# Side-chain replacements in a minibinder against an esterase

The target was an esterase from the Bacteroidota/Chlorobiota group.

Target sequence: MRTSLIIFFLLSVVFHNLSAQETRNIYLGTSYTFYSKTLNEDRIYTVSLPESYNDDSAADKTYPLLIVLDGNTHFRPLSGMVQYLSSASTRNLCIPEMIVVGIENINRRRDFTPDKVITTRPNDTGGGAAFLSFLENELIPELDQKFRTNANRVLFGHSLGGLLAAHAYMQEESRFNGFIAVDPSFGTWDAETMDAKIEQVTPNSFNRFIYIATANWGKRNVRNRDRHVRWFESLNQKCEDPLPAKLEYFENETHSSVSIIAFYNGITSLFEEDGIYLQSIFQGSEN

Starting minibinder sequence: MKELFKMEEATLDLEELAKYLDEDVIDILNYKIRKYEKAEDEGRKKRIKESMADLINESLGGLFDVEVELIKIGNGKEKLKVSLEKIK

The two are predicted to dock like this:
């Protein structure tokens, strides 16, 4: 009798477990931990591979790289948009398939500001050069070793991340050829105006594209838009050949809401059919 | 932040504003107030005020049109007053 009760109890437990709803995970990507010598810290990045990546027919295909600043908020929506816009299964071939990499923040204000802004706290700002060195000299080589990337690299940033993207664009050398700077924080976190920094560069030597989006900051604040316009006009004045650069104003978007429409317009502008700068910028990407 | 999202307009001092901002933003605002107090040039004073307004707007997610005013309270000290107006 006692043995029969134990057997019935065990069978009852098994039947309860067997009635559980069937579930399946949907994966957006894989996260990796990488030690940065430059930053002296561990960094987390998350990778979304293109739909064709593991197809036998694509075994020797290489892919453009999209690096997404603020990966903790922007990786999921932007990787989804890239998948949708590049997929043959959705018949939406507006852009090529891309490897999308989101970078998690540790000290966002340190990493995304080119200039030290006076503060009572050490290392709160002005780490932008070190962070760009991490991206270009440590992370990109790591990604090139792990994945089938090609030399076409796009940097996306919003707000302070947009400031960093614009700063990266202005460097004498860059491993990126595309930049999407969404409502960049000009004049808030920089010691020298961005249009003044343009005076120190020679853009005609650049083989790279930048898209800049401007949000609406309200009726009384035209300063943000004016700073973006001044920077863009300074860039155009120094360019003798057509420089692939685009500025858009989004009257119906706020600083926080603008990222999605701006990314859509920015990434599709990189691959527009007119081909004047974008195809020449991506010359090294042929497979 | 949801409380601010529902406001059409508000006027806040720095202590009230601190409920919605990170400590490091408050530290930067206090630093800018000290720069404003020491500034001798009206153009520089205007640029400092505009910088504070832009920092507050960005820190609040761009939900408000922001203006700042500094009000003399004696002994060379000034108090921040912030006007918020919901964007559209």
């Amino acid at each position: 009798m006692r043995t029969s009760l134990i057997i019935f109890f065990l069978l009852s437990v098994v039947f309860h477990n067997l009635s559980a709803q069937e579930t399946r995970n949907i994966y957006l990507g894989t996260s990796y931990t990488f030690y940065s010598k430059t930053l002296n810290e561990d960094r987390i990045y998350t990778v979304s591979l293109p739909e064709s990546y593991n197809d036998d027919s694509a075994a020797d295909k290489t892919y453009p790289l999209l690096i997404v600043l603020d990966g903790n908020t922007h990786f999921r929506p932007l990787s989804g948009m890239v998948q949708y816009l590049s997929s043959a299964s959705t018949r939406n071939l507006c852009i090529p398939e891309m490897i999308v990499v989101g970078i998690e923040n540790i000290n966002r204000r340190r990493d995304f500001t080119p200039d030290k802004v006076i503060t009572t706290r050490p290392n709160d700002t002005g780490g932008g050069a070190a962070f760009l060195s991490f991206l270009e000299n440590e992370l990109i080589p790591e990604l090139d070793q792990k994945f089938r990337t090609n030399a076409n690299r796009v940097l996306f940033g919003h707000s302070l991340g947009g400031l960093l993207a614009a700063h990266a664009y202005m460097q004498e050398e860059s491993r990126f050829n595309g930049f999407i700077a969404v409502d960049p924080s000009f004049g808030t976190w920089d010691a020298e105006t961005m249009d003044a920094k343009i005076e120190q560069v020679t853009p005609n030597s650049f083989n790279r594209f930048i898209y800049i989006a401007t949000a609406n900051w309200g009726k009384r604040n035209v300063r943000n838009r004016d700073r973006h316009v001044r920077w863009f006009e300074s860039l155009n004045q120094k360019c003798e050949d057509p420089l692939p650069a685009k500025l858009e104003y989004f009257e119906n978007e706020t600083h926080s809401s603008v990222s999605i429409i701006a990314f859509y317009n920015g990434i599709t502008s990189l691959f527009e059919e007119d081909g004047i700068y974008l195809q020449s910028i991506f010359q090294g990407s042929e497979n | 932040m949801k409380e601010l999202f529902k406001m059409e307009e508000a006027t806040l001092d720095l202590e009230e504003l601190a409920k919605y901002l990170d400590e490091d933003v408050i530290d930067i605002l206090n630093y800018k107030i000290r720069k404003y107090e020491k500034a001798e040039d009206e153009g520089r004073k205007k640029r400092i005020k505009e910088s504070m307004a832009d920092l507050i707007n960005e820190s609040l997610g761009g939900l408000f049109d922001v203006e700042v005013e500094l009000i003399k309270i004696g002994n060379g000290k000034e108090k921040l007053k912030v006007s918020l107006e919901k964007i559209k």

All structures and outcomes described here were predicted by computation, and none was measured experimentally.

## p.Glu23Gln and p.Gly62Val

Predicted binding with p.Glu23Gln and p.Gly62Val worsened, so the starting design remained the running best. In binder helix 3, Glu23 had formed a salt bridge with target Arg121, which neutral Gln23 only grazed. Loop residue Gly62 had brushed target Thr254 and His255, whereas Val62 rested against Trp217 and His255.

The binder shifted, gaining contacts with target Val117 and Gly187 but losing several made by its own Asn57 and Glu58. Either the missing charge or the bulkier loop could have been responsible.

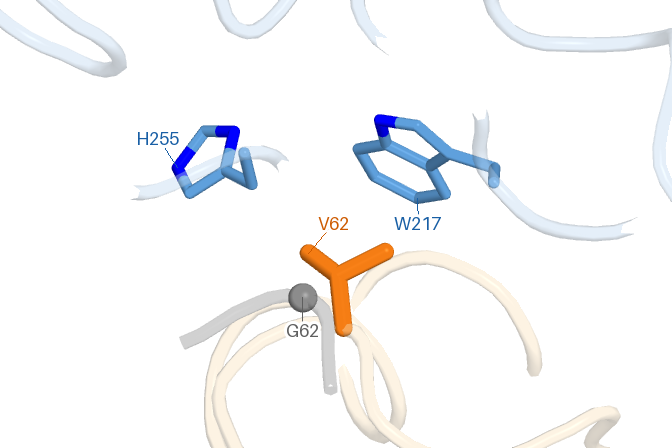
The p.Gly62Val replacement beside target Trp217 and His255, with the old side chain gray, the new one orange and target residues blue. Throughout, dashed lines are the polar contacts of just the one model drawn; some don't hold up in repeat predictions, and the text doesn't count them.

## p.Glu50Arg and p.Asp65Glu

With p.Glu50Arg and p.Asp65Glu in place, the binder was predicted to fall far short of the running best. Glu50, in binder helix 4, had lain against target Arg223. Asp65, in strand 2, had formed a salt bridge with target Arg220 and hydrogen bonds to the backbone of Lys219 and Arg220.

The variant could not be placed reliably, leaving its contacts unknown. Arginine may have been repelled by target Arg223, and the longer glutamate may have overshot the backbone groups that aspartate reached.

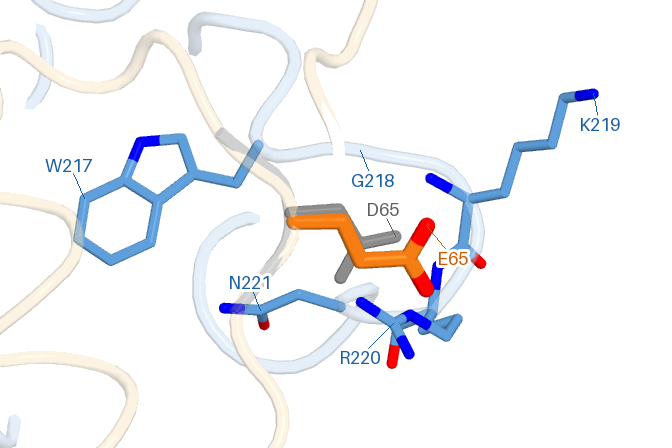
The p.Asp65Glu replacement, overlaid on the earlier pose, with target residues Trp217 through Asn221.

## p.Glu58Ser and p.Gly62Asn

If p.Glu58Ser and p.Gly62Asn were made, the prediction suggested, binding would probably be compromised. From binder helix 4, Glu58 had hydrogen-bonded to target Ser159, Ser185 and Trp189 and leaned on His255. Ser58, presumably too short to reach them, kept no stable contact. Binder Asn62 met target Arg220, but in a different binding arrangement, so the effects of the two replacements could not be separated.

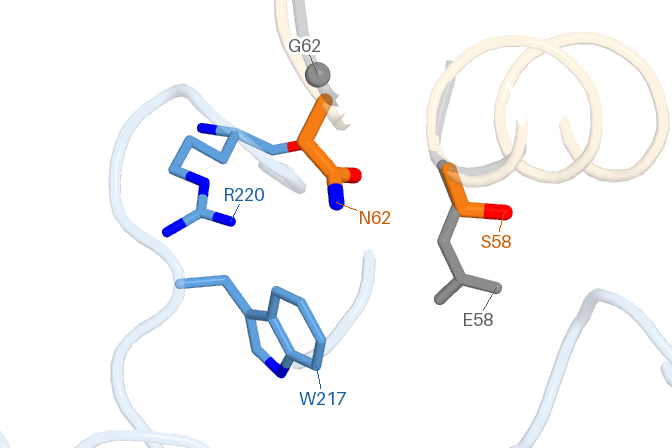
The p.Glu58Ser and p.Gly62Asn replacements near target Trp217 and Arg220, with the old binder overlaid on the new pose.

## p.Asn57Phe and p.Glu85Lys

The variant carrying p.Asn57Phe and p.Glu85Lys lost predicted affinity. In binder helix 4, Phe57 lay against target Trp217, as asparagine had. In strand 3, Glu85 had paired with target Arg220, whereas Lys85 found no lasting partner.

Binder Val25 gained contact with target Trp189, but binder Gly61 and Asp65 lost hydrogen bonds to the target backbone. Reversing a charge beside an arginine was a plausible cause, although the new ring may also have contributed.

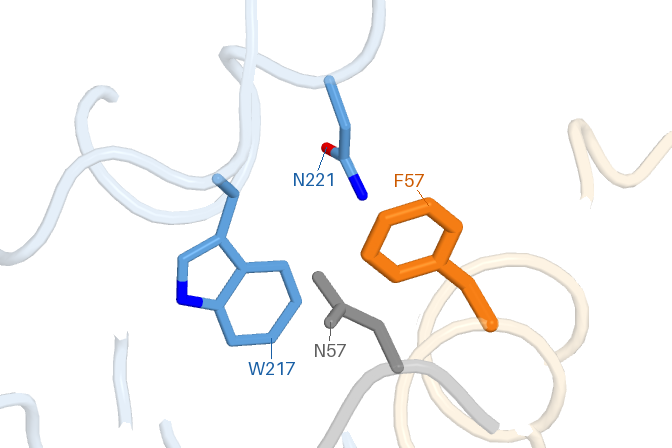
The p.Asn57Phe replacement with target Trp217 and Asn221.

## p.Asp24Lys and p.Leu55Tyr

As a result of p.Asp24Lys and p.Leu55Tyr, much predicted affinity was lost. Asp24, in binder helix 3, had formed a salt bridge with target Arg109, and Leu55, in helix 4, had nestled against target Thr188 and Trp189. No dependable complex emerged. Lysine probably turned attraction into repulsion, while tyrosine may have been too large for the space leucine occupied.

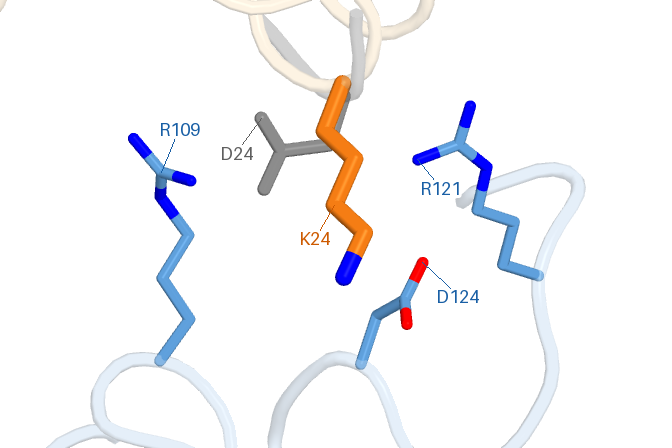
The p.Asp24Lys replacement, overlaid on the earlier pose, with target Arg109, Arg121 and Asp124.

## p.Asn57Phe and p.Gly61Arg

Once p.Asn57Phe and p.Gly61Arg were introduced, binding was expected to decrease sharply relative to the running best. Binder Asn57 had touched target Trp217, and loop residue Gly61 had shared a backbone hydrogen bond with target Ser256. The variant's placement was too uncertain to assign contacts.

Phe57 had allowed a defined complex when paired with Lys85, which cast suspicion on Arg61. A long, positive side chain may have disturbed the close backbone approach that glycine permitted.

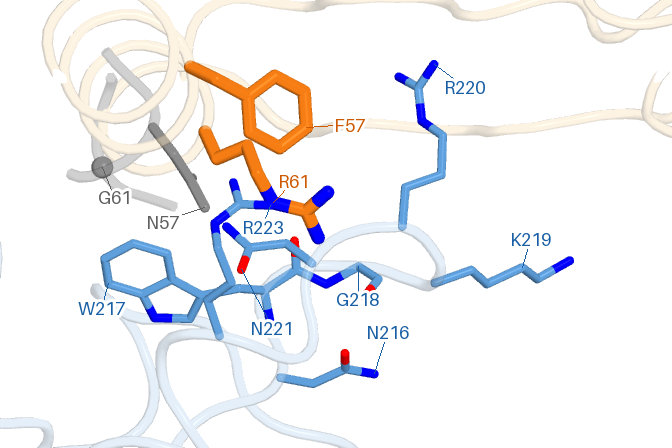
The p.Gly61Arg and p.Asn57Phe replacements, overlaid on the earlier pose, with target Asn216 through Asn221 and Arg223.

## p.Glu50Gln and p.Lys88Phe

Modelled binding with p.Glu50Gln and p.Lys88Phe worsened greatly. Binder Glu50 had rested on target Arg223, while the terminal Lys88 had only skimmed target Asn252. Without a trustworthy arrangement for the variant, contacts could not explain so large a drop. Removing a negative charge near Arg223 was one possible cause, and adding a hydrophobic ring at the chain's end was another.

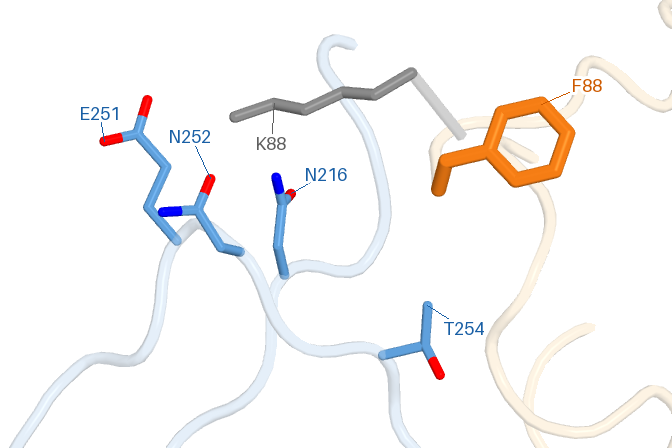
The p.Lys88Phe replacement, overlaid on the earlier pose, with target Asn216, Glu251, Asn252 and Thr254.

## p.Ile28Val and p.Lys32Phe

With p.Ile28Val and p.Lys32Phe in place, the binder outperformed the running best in predicted binding, and both helix 3 replacements were carried forward. Ile28 had contacted target Trp189, whereas the smaller Val28 settled against Ile118, another nonpolar partner. Phe32, like the lysine before it, only grazed target Thr188.

Binder Tyr31 gained a hydrogen bond to the backbone of target Val117, and binder Ser83 gained one to Arg220. Binder Glu58 lost its bonds to target Ser159 and Trp189. Better seating of the helix may have outweighed those losses, but neither replacement could be credited alone.

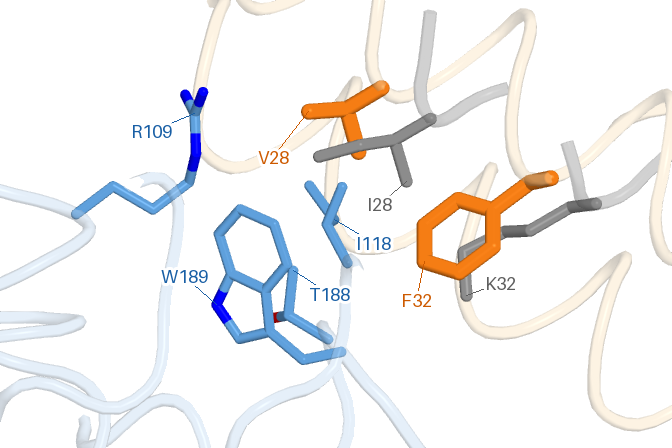
The p.Ile28Val and p.Lys32Phe replacements with target Arg109, Ile118, Thr188 and Trp189.

## p.Gly61Glu and p.Ile87Leu

If p.Gly61Glu and p.Ile87Leu were added, binding would be severely compromised, according to the prediction. Binder Glu61 kept one hydrogen bond to target Ser256 but lost glycine's backbone-to-backbone bond. Near the binder's end, Ile87 had covered target Asn216, Trp217 and Gly218, while the differently branched Leu87 reached only Gly218.

Binder Tyr31 also lost its contacts with target Val117 and Ile118. New salt bridges to target Arg109 and Arg121 did not compensate, suggesting that charge pairing could not substitute for close fit.

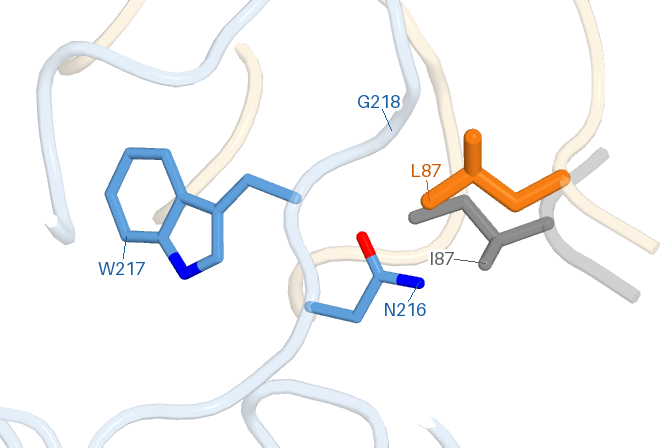
The p.Ile87Leu replacement with target Asn216, Trp217 and Gly218.

## p.Phe32Gln and p.Asp54Asn

The p.Phe32Gln and p.Asp54Asn variant lost a great deal of computed affinity. Binder Phe32 had made only slight contact with target Thr188. Asp54, in helix 4, had touched target Trp217, hydrogen-bonded to Asn221 and formed a salt bridge with Arg223.

No reliable binding mode was found. Asparagine resembles aspartate in shape but lacks its charge, so the salt bridge was a likely casualty, though losing the ring at position 32 may also have mattered.

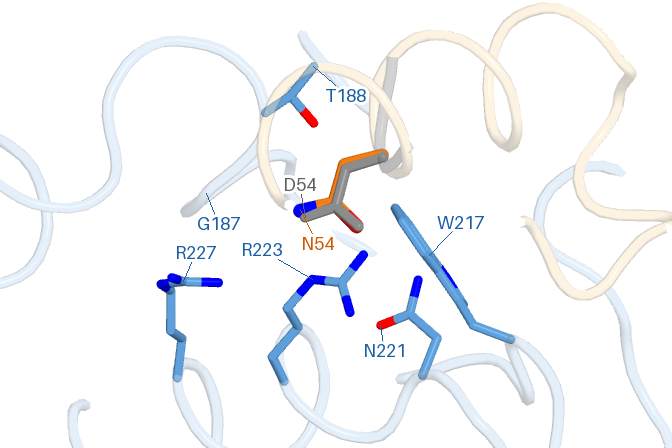
The p.Asp54Asn replacement, overlaid on the earlier pose, with target residues including Trp217, Asn221, Arg223 and Arg227.

## p.Asp24Glu and p.Glu50Lys

As a result of p.Asp24Glu and p.Glu50Lys, predicted affinity fell steeply. Binder Asp24 had paired with target Arg109, and binder Glu50 had met Arg223 through packing and a backbone hydrogen bond. The new contacts could not be established.

Glu24 preserved the charge while adding length, whereas Lys50 reversed it. Repulsion from target Arg223 was the simpler inference, consistent with the earlier variants that removed this acid, although each included a second replacement.

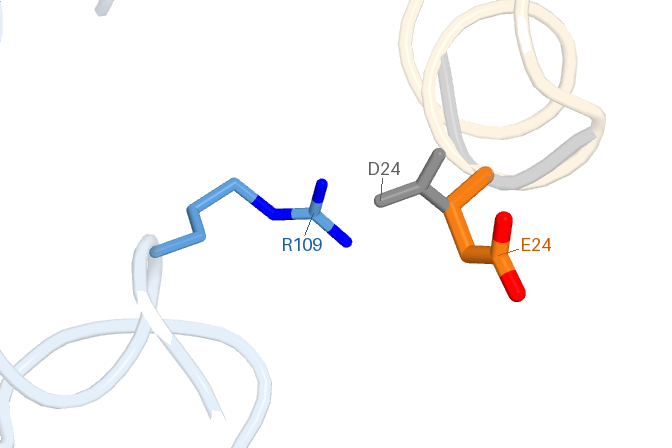
The p.Asp24Glu replacement, overlaid on the earlier pose, with target Arg109.

## p.Val28Phe and p.Glu58Arg

Once p.Val28Phe and p.Glu58Arg were introduced, binding was expected to drop far below that of the running best. Binder Val28 had fitted against target Ile118, while binder Glu58 had hydrogen-bonded to Ser185 and lain against Trp217 and His255. The variant had no well-defined position on the target. Phenylalanine may have crowded the helix 3 contact, and arginine, longer and oppositely charged, probably could not reproduce glutamate's interactions.

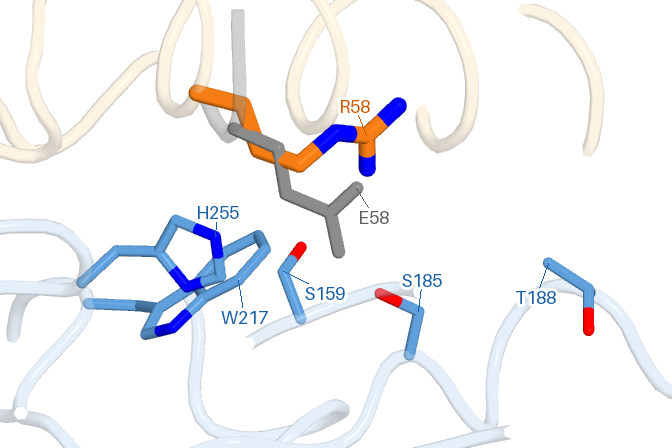
The p.Glu58Arg replacement with target Ser159, Ser185, Thr188, Trp217 and His255.

## p.Glu50Asp and p.Asn57Thr

Predicted binding with p.Glu50Asp and p.Asn57Thr improved, and both replacements joined the running best. Binder Asp50 still lay against target Arg223 but made a salt bridge in place of the earlier backbone hydrogen bond. The shorter acid apparently positioned its charge better. Binder Thr57 retained asparagine's contact with target Trp217, and its methyl group may have suited the aromatic surface. Either replacement, or both, could have produced the gain.

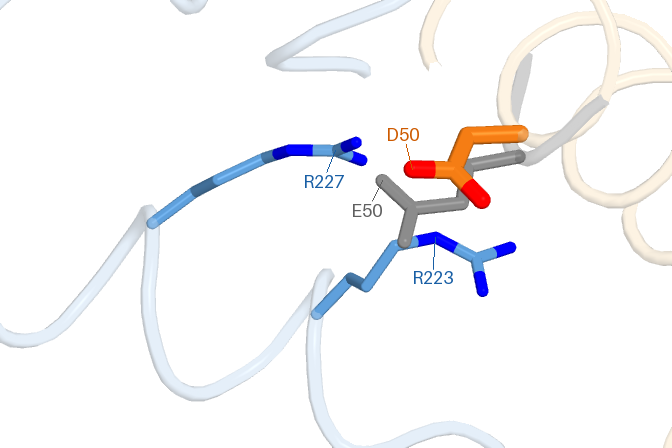
The p.Glu50Asp replacement with target Arg223 and Arg227.

## p.Leu63Tyr and p.Asp65Ser

With p.Leu63Tyr and p.Asp65Ser in place, the binder roughly matched the running best in predicted binding, and neither replacement was kept. In the binder's loop, Tyr63 rested on target Thr254, which leucine had scarcely reached. Ser65 still hydrogen-bonded to target Arg220 but gave up aspartate's salt bridge and its bonds to the target backbone.

Elsewhere, hydrogen bonds formed to target Asn221, Asn252 and His255, while binder Ser83 lost one to Arg220. The gains and losses may have cancelled.

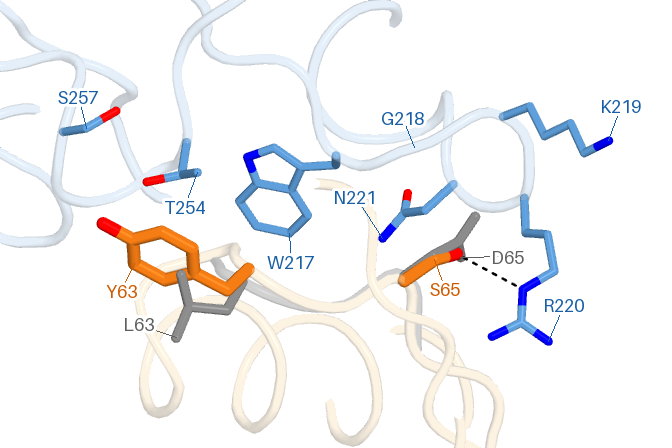
The p.Asp65Ser and p.Leu63Tyr replacements with target Trp217 through Asn221, Thr254 and Ser257.

## The final design and what the target favored

The overall best design carried p.Ile28Val, p.Lys32Phe, p.Glu50Asp and p.Asn57Thr. Its predicted binding was far better than that of the starting design, and its interface was modelled with confidence.

Final sequence: MKELFKMEEATLDLEELAKYLDEDVIDVLNYFIRKYEKAEDEGRKKRIKDSMADLITESLGGLFDVEVELIKIGNGKEKLKVSLEKIK

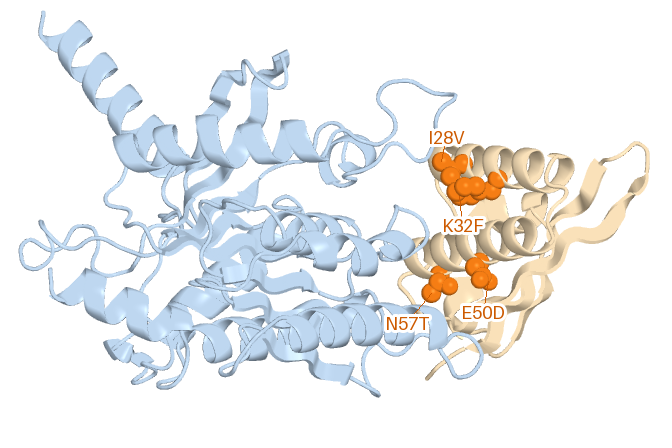
The final complex, with the target pale blue, the binder pale orange and side chains that differ from the start as orange spheres.

The predictions favored acidic binder residues facing the target's arginines: Asp24 at Arg109 and Arg121, Asp50 at Arg223, Asp54 at Arg223 and Arg227, and Asp65, Glu67 and Glu85 around Arg220. Serine was tolerated at position 65, at least alongside Tyr63.

They also favored closely fitting side chains. Binder Val28 and Tyr31 covered target Ile118, binder Phe32 now rested on Thr188, and binder Thr57 and Ile87 supplied branched surfaces for Trp217. Binder Glu58 reached target Ser185, while glycines at positions 61 and 62 appeared to suit the loop beside target His255 and Ser256.

Because replacements came in pairs, lessons about single positions remained inferences. Within that limit, the predictions argued against positive charges at binder positions 24, 50, 58 and 85, neutral amides at 50 and 54, serine at 58, an aromatic ring at 28, leucine at 87, and larger residues in place of Gly61 or Gly62.